The target is a DUF4178 domain-containing protein.

Target sequence: MSIFKKIKRTLDFEMWKRKKDDKTTLDLDSPLTFKVGSVGEIFDDEFENLGQVRYEWGGGMWDECLLEMKDGKKKWLLVDEPRFILFNEEIFIPAGNINNGWNLINNRKIFVESKRKTTATNTAGYTEVKVGTDVQCYDGYDEGKNFISIREYLGKYEKNTVLRTGRKISRFEIEIYG

Starting binder sequence: SDYETVFRFRLPDGTIIRGNVDDGIIYFYTPDGRVYYDSMDEDELEEDNLKENIIRYFLRFLRYLNR

Predicted structure:
């Protein structure tokens, strides 16, 4: 019997449905704040935040942090509180037609849910991204439910289209040492 | 919808942790008055999976509290 199943058998737990009421003001825990130089861990993997980029589009904004992990590998963390995506793979792919819905890209079935034209509007620290860079983002998932972000860099710089694969990180998996 | 899932866990020491799930966000209320939160994916919110996933998020939250 797995430890999870054993815990479930002994857990004193109740749940039920309740009619929603107007939300009162809650004393919410503070949002996670990433700053250049912040040190912390994601699921026991220590990191330092080397730099961060703010991307904006007509409907909002999000941030990305370039984390250096304990083993020296660099990974992007997408920060859109309370949603966090840690990218564990980035590959270059040919320029091509990318449609909403299902696509076959690099022998992978990828469902594109959204297409957004974005701009890097602010940077801090080490990012490898310049302010003013336009990026076409196609976001979705693959058949394994991995998060997929396809990025087409627009403008004067010579960059290929990249495909990033990542996973959702629970807010509770992140600790920032303070 | 007009309804939300609410829940409560009783820890072995008698501590009660209450919470709810609303619009894809799970909330945990601690006795000191703080409210912690996390996002849940749409497939985790399906009724057949909801109880197990609330428990999974709670265990993750407990680990976070004990860090």
């Amino acid at each position: 019997m797995s430890i999870f199943k054993k815990i479930k058998r002994t857990l004193d737990f109740e749940m039920w449905k309740r009619k929603k009421d107007d939300k009162t003001t809650l004393d919410l825990d503070s949002p996670l704040t990433f700053k250049v130089g912040s040190v912390g861990e994601i699921f026991d993997d220590e990191f330092e935040n080397l730099g961060q980029v703010r991307y904006e589009w007509g409907g909002g904004m999000w941030d990305e942090c370039l984390l250096e992990m304990k083993d020296g590998k660099k990974k992007w963390l997408l920060v859109d509180e309370p949603r966090f995506i840690l990218f564990n793979e980035e590959i270059f792919i040919p320029a091509g037609n990318i449609n909403n819905g299902w696509n076959l890209i690099n022998n992978r079935k990828i469902f594109v849910e959204s297409k957004r034209k974005t701009t890097a509007t602010n940077t801090a620290g080490y990012t490898e991204v310049k302010v003013g860079t336009d990026v076409q983002c196609y976001d979705g998932y693959d058949e394994g439910k991995n998060f997929i972000s396809i990025r087409e860099y627009l403008g004067k710089y010579e960059k290929n289209t990249v495909l990033r694969t990542g996973r959702k990180i629970s807010r509770f998996e992140i600790e920032i040492y303070g | 919808s007009d309804y939300e899932t609410v829940f409560r866990f009783r820890l072995p020491d008698g501590t009660i942790i209450r919470g709810n799930v609303d619009d894809g966000i799970i909330y945990f209320y601690t006795p000191d008055g703080r409210v912690y939160y996390d996002s849940m994916d749409e497939d985790e919110l399906e009724e057949d999976n909801l109880k197990e996933n609330i428990i999974r998020y709670f265990l993750r939250f407990l680990r976070y509290l004990n860090r």

Nothing here has been measured: all structures and effects on binding are computed predictions.

The first step puts leucine in place of the binder's Arg60, and predicted affinity increases. On the binder's helix, the arginine sits near the like charge of target Lys168, whereas leucine lies against target Phe172. Trading repulsion for a nonpolar contact probably helps, and binder Asp41 also gains a salt bridge to target Arg83. The swap is kept.

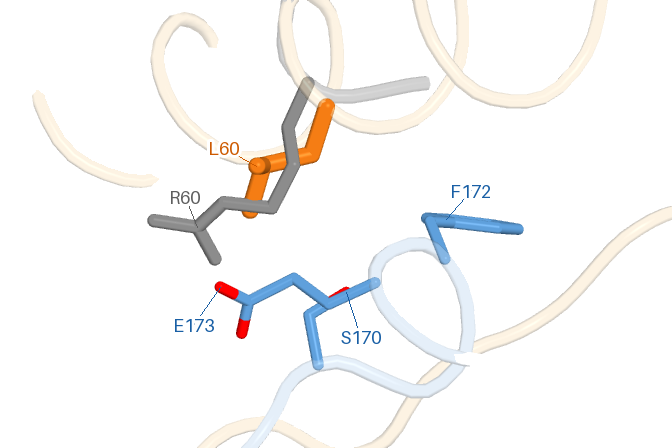
Leucine (orange) in place of binder Arg60 (gray), with target Ser170, Phe172 and Glu173 (blue). The close-ups each come from a single predicted structure, whose polar contacts are dashed; a bond that most other predictions lack is treated as absent in the text.

With threonine in place of binder Asp2, the modelled interface is essentially unchanged. Either loop residue hydrogen-bonds to target Lys20 backbone to backbone, which asks little of the side chain. Asp2 stays.

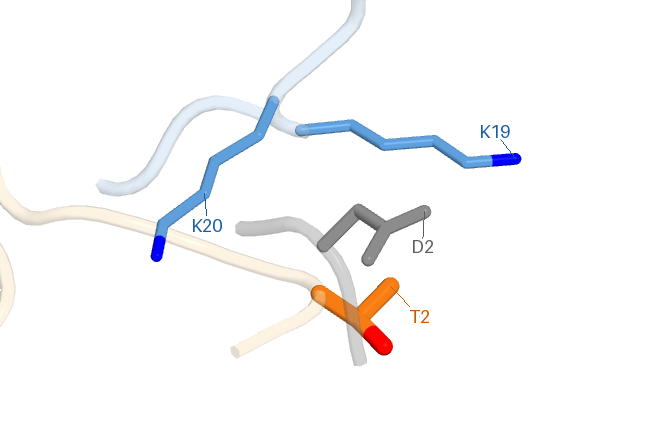
Threonine in place of binder Asp2, with target Lys19 and Lys20.

Proline in place of Glu52, in the binder's helix, is predicted to bind about as well as the best design so far. Glutamate only grazes target Lys8 and proline has no lasting target contact, so there seems little to lose. The swap is set aside.

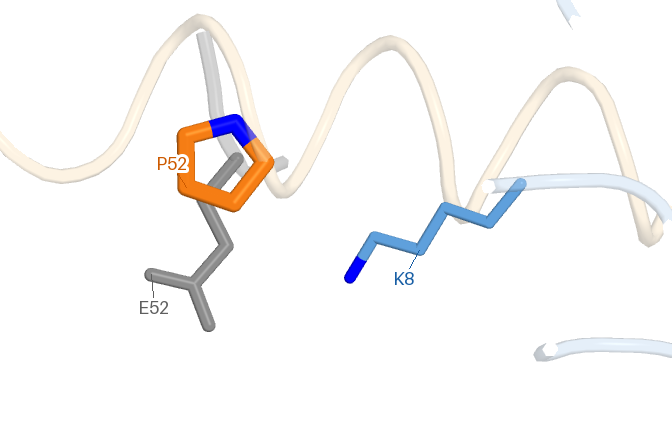
Proline in place of binder Glu52, with target Lys8.

Leucine in place of Phe58, on the same helix, leaves predicted affinity about level. The ring's packing against target Leu11 gives way to a glancing contact with target Phe13. Binder Ile55 gains contact with Phe13 while binder Val35 loses its packing against target Asp27, changes that may balance out. Phe58 remains.

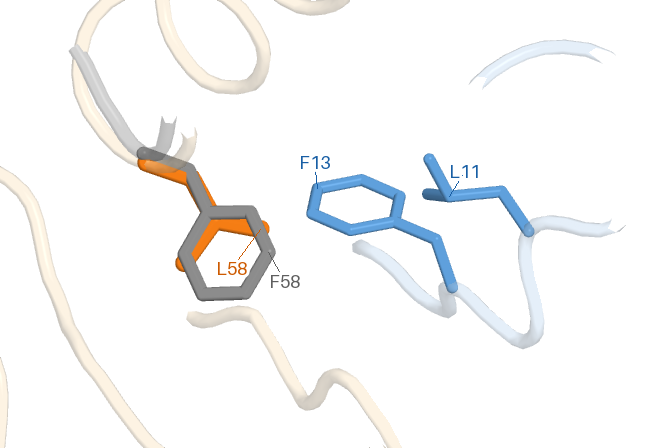
Leucine in place of binder Phe58, with target Leu11 and Phe13.

The next step puts threonine in place of Arg8 on the binder's first strand, and the modelled interface improves. The salt bridge and packing with target Glu14 go, but the backbone hydrogen bond holds, and threonine rests against target Trp16. Beta-branched residues favor extended conformations, so threonine may also steady the strand pairing. Thr8 is carried forward with Leu60.

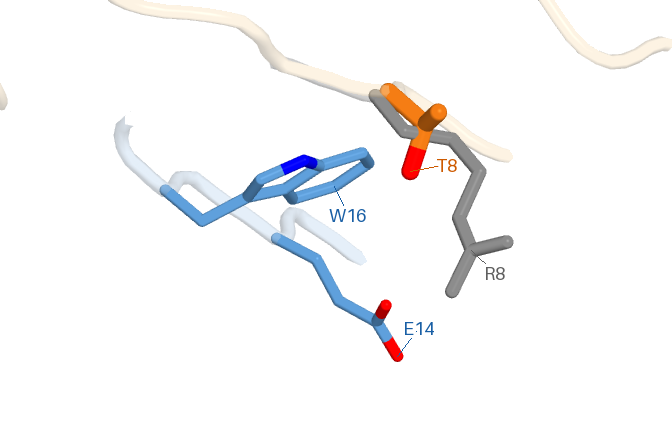
Threonine in place of binder Arg8, with target Glu14 and Trp16.

A design with alanine in place of its C-terminal Arg67 is expected to be a weaker binder. Arginine lies along target Glu175 and forms a salt bridge with it, while the short, neutral alanine hardly reaches it. The lost charge pair is the likely cost, though binder Val35 also loses contact with target Leu26. Arg67 is retained.

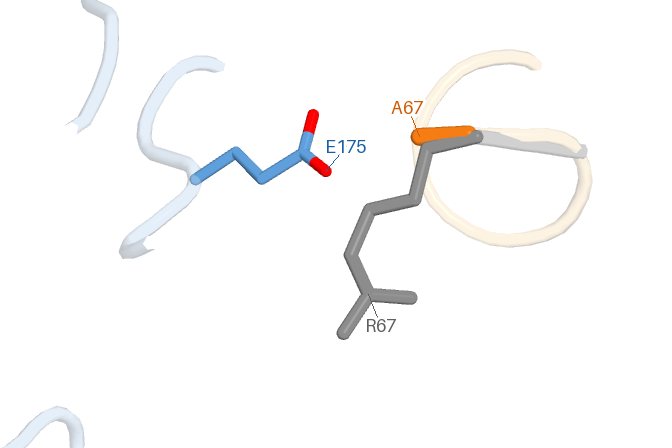
Alanine in place of binder Arg67, with target Glu175.

With leucine in place of Tyr36, on the binder's fourth strand, predicted affinity decreases sharply. Tyrosine packs against target Asp29 and Phe172, and its broad ring may be needed to span them. The variant cannot be placed reliably on the target, so its contacts are unknown. Tyr36 stays.

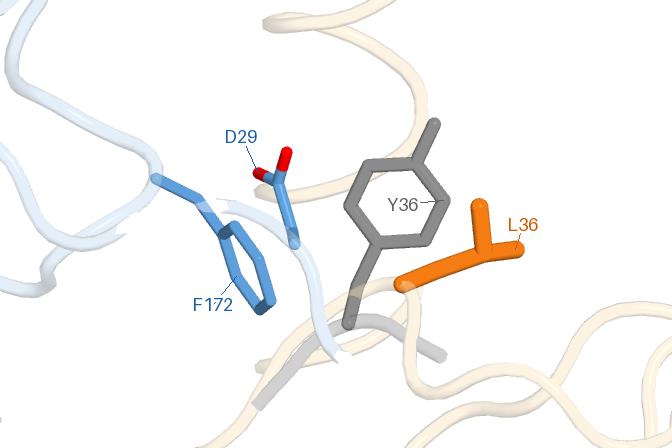
Leucine in place of binder Tyr36, overlaid on the earlier design's pose, with target Asp29 and Phe172.

Arginine in place of Tyr64, late in the binder's helix, makes little difference to predicted affinity. It keeps the contact with target Phe172 but gives up a hydrogen bond to target Asp29. A new salt bridge between binder Arg67 and target Glu41 may compensate. The best design so far stands.

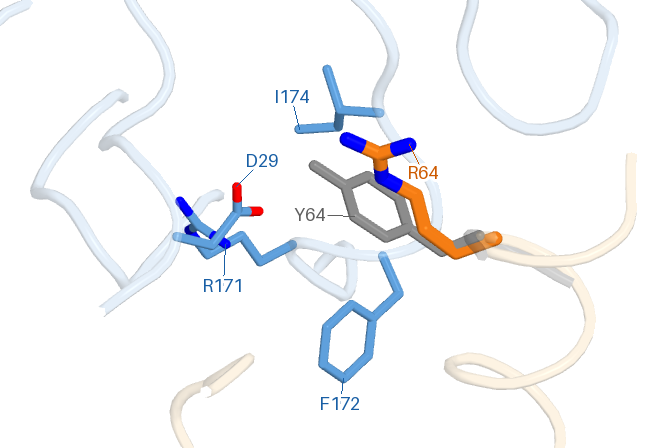
Arginine in place of binder Tyr64, with target Asp29, Arg171, Phe172 and Ile174.

Back on the binder's first strand, leucine in place of Val6 is predicted to bind worse. Both residues pair with the backbone of target Trp16 and pack against Trp16 and Arg18. Elsewhere, binder Thr5 loses its hydrogen bond to target Lys17 and binder Arg34 its packing and salt bridge with target Asp27, although binder Lys51 gains contact with target Met15. Valine's beta branch may hold the strand in better shape, and the swap is dropped.

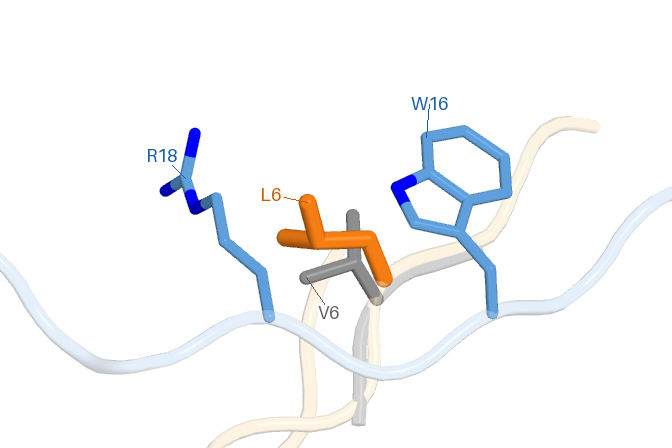
Leucine in place of binder Val6, with target Trp16 and Arg18.

Lysine in place of Arg34, on the binder's fourth strand, is expected to give a stronger binder. Both side chains lie against target Asp27 and Asp29, but arginine forms salt bridges with both and lysine only with Asp27. A positive charge suits this acidic loop, yet the contacts do not explain the preference for lysine. Lys34 joins the best design so far.

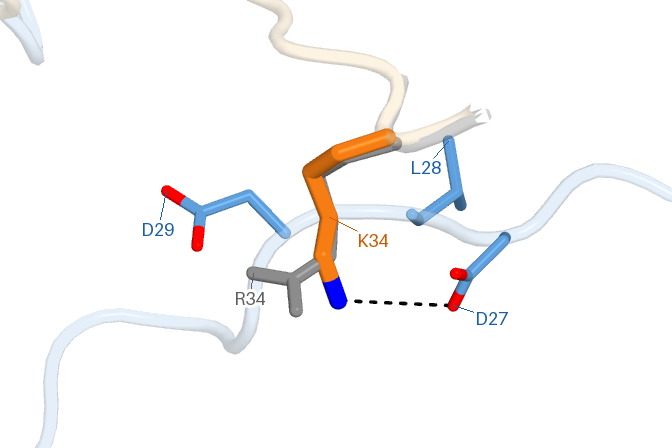
Lysine in place of binder Arg34, with target Asp27, Leu28 and Asp29.

With glutamate in place of Leu59 in the binder's helix, the modelled interface holds steady. Leucine touches target Phe4 and Ile7, and glutamate only Phe4, perhaps through the nonpolar stem of its side chain. The swap is not adopted.

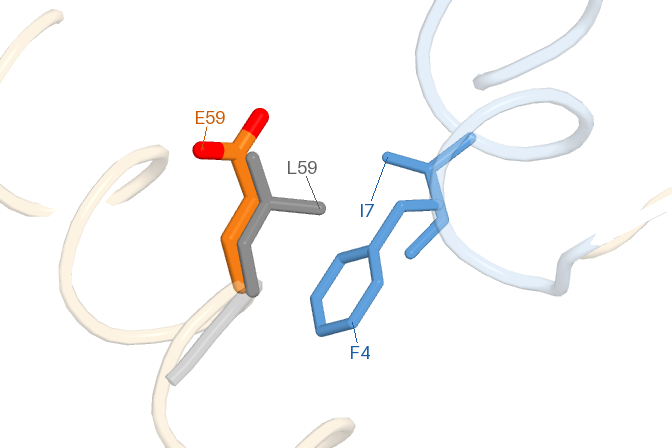
Glutamate in place of binder Leu59, with target Phe4 and Ile7.

Glutamate in place of Tyr3, where the binder's first strand begins, is predicted to bind about equally well. Contact with target Arg18 persists and that with target Lys19 is lost. A negative charge near these basic residues could offset the loss, though no new salt bridge appears. Tyr3 remains.

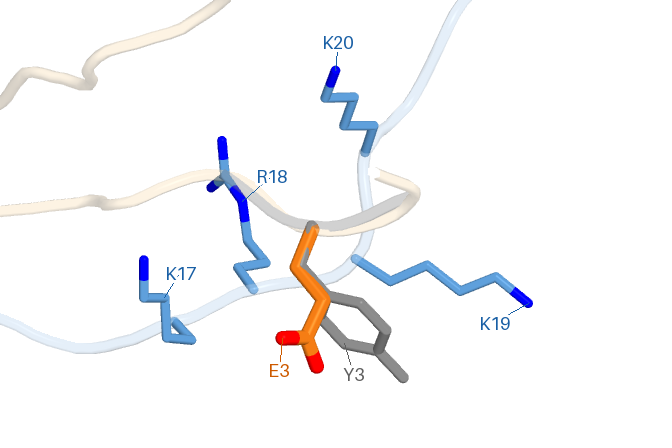
Glutamate in place of binder Tyr3, with target Lys17, Arg18, Lys19 and Lys20.

The next step puts serine in place of Tyr37 on the binder's fourth strand, and the modelled interface deteriorates greatly. Tyrosine nestles among target Leu28, Glu81, Pro82 and Arg171, hydrogen-bonding to Glu81 and Arg171. Serine merely brushes target Leu28, Arg171 and Phe172, and appears too small to fill the site. Binder Lys34 and Val35 also lose packing against the target's acidic loop. Tyr37 is kept.

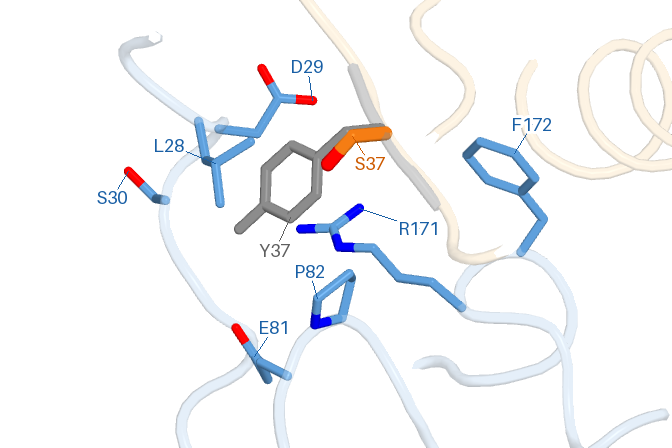
Serine in place of binder Tyr37, with target Leu28, Asp29, Ser30, Glu81, Pro82, Arg171 and Phe172.

Isoleucine in place of Phe28, on the binder's third strand, is predicted to bind far worse. Both residues touch target Phe172, but contacts change widely elsewhere. Binder Asp22 loses its salt bridge to target Lys20, and binder Lys34 and Val35 stop packing against target Asp27. Meanwhile binder Leu11, Asp43 and Leu50 newly meet target Leu11, Lys145 and Phe13, respectively. This suggests that the ring helps seat the whole binder. Phe28 stays.

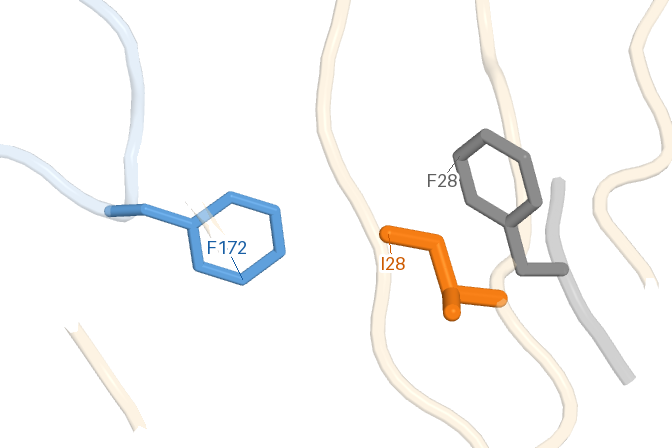
Isoleucine in place of binder Phe28, with target Phe172.

With glutamine in place of Ile55 on the binder's helix, predicted affinity is about the same. Isoleucine has no consistent target contact in the best design so far, and glutamine reaches target Phe13 to no evident benefit. The swap is left out.

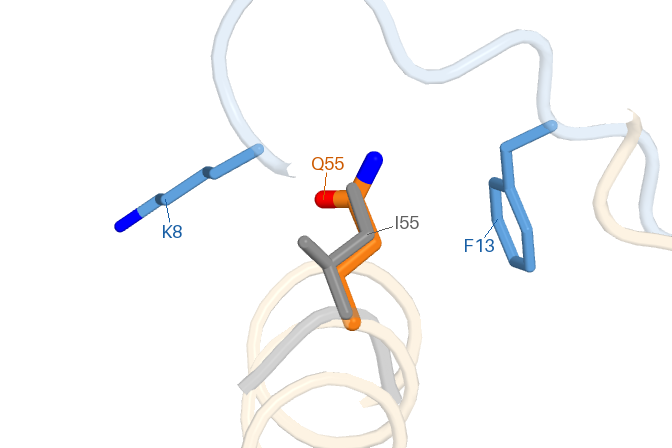
Glutamine in place of binder Ile55, with target Lys8 and Phe13.

The best design overall carries Thr8, Lys34 and Leu60, and is predicted to bind far better than the starting design, with a confidently modelled interface.

Final binder sequence: SDYETVFTFRLPDGTIIRGNVDDGIIYFYTPDGKVYYDSMDEDELEEDNLKENIIRYFLLFLRYLNR

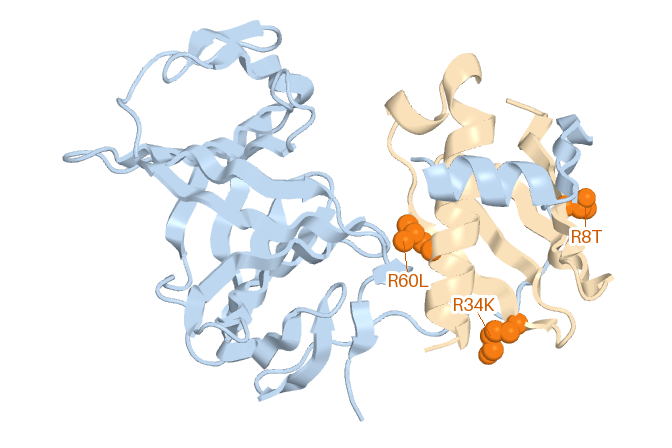
The final complex, with the target pale blue, the binder pale orange and side chains that differ from the start as orange spheres.

The predictions favor a binder whose first strand pairs with the target backbone from Asp12 to Lys20, with beta-branched residues at binder positions 6 and 8. They most strongly favor keeping three aromatic binder residues: Phe28 and Tyr36 against target Phe172, and Tyr37 packed and hydrogen-bonded between target Glu81 and Arg171. They also prefer nonpolar leucine at binder position 60 beside target Phe172, lysine at 34 facing target Asp27, and arginine at 67 paired with target Glu175.

Binder positions 2, 3, 52, 55, 58, 59 and 64 each tolerate the one swap tried. The changes to avoid, by these predictions, are smaller nonaromatic side chains at 28, 36 or 37, leucine at 6, loss of the long basic side chain at 67, and arginine at 60 close to target Lys168.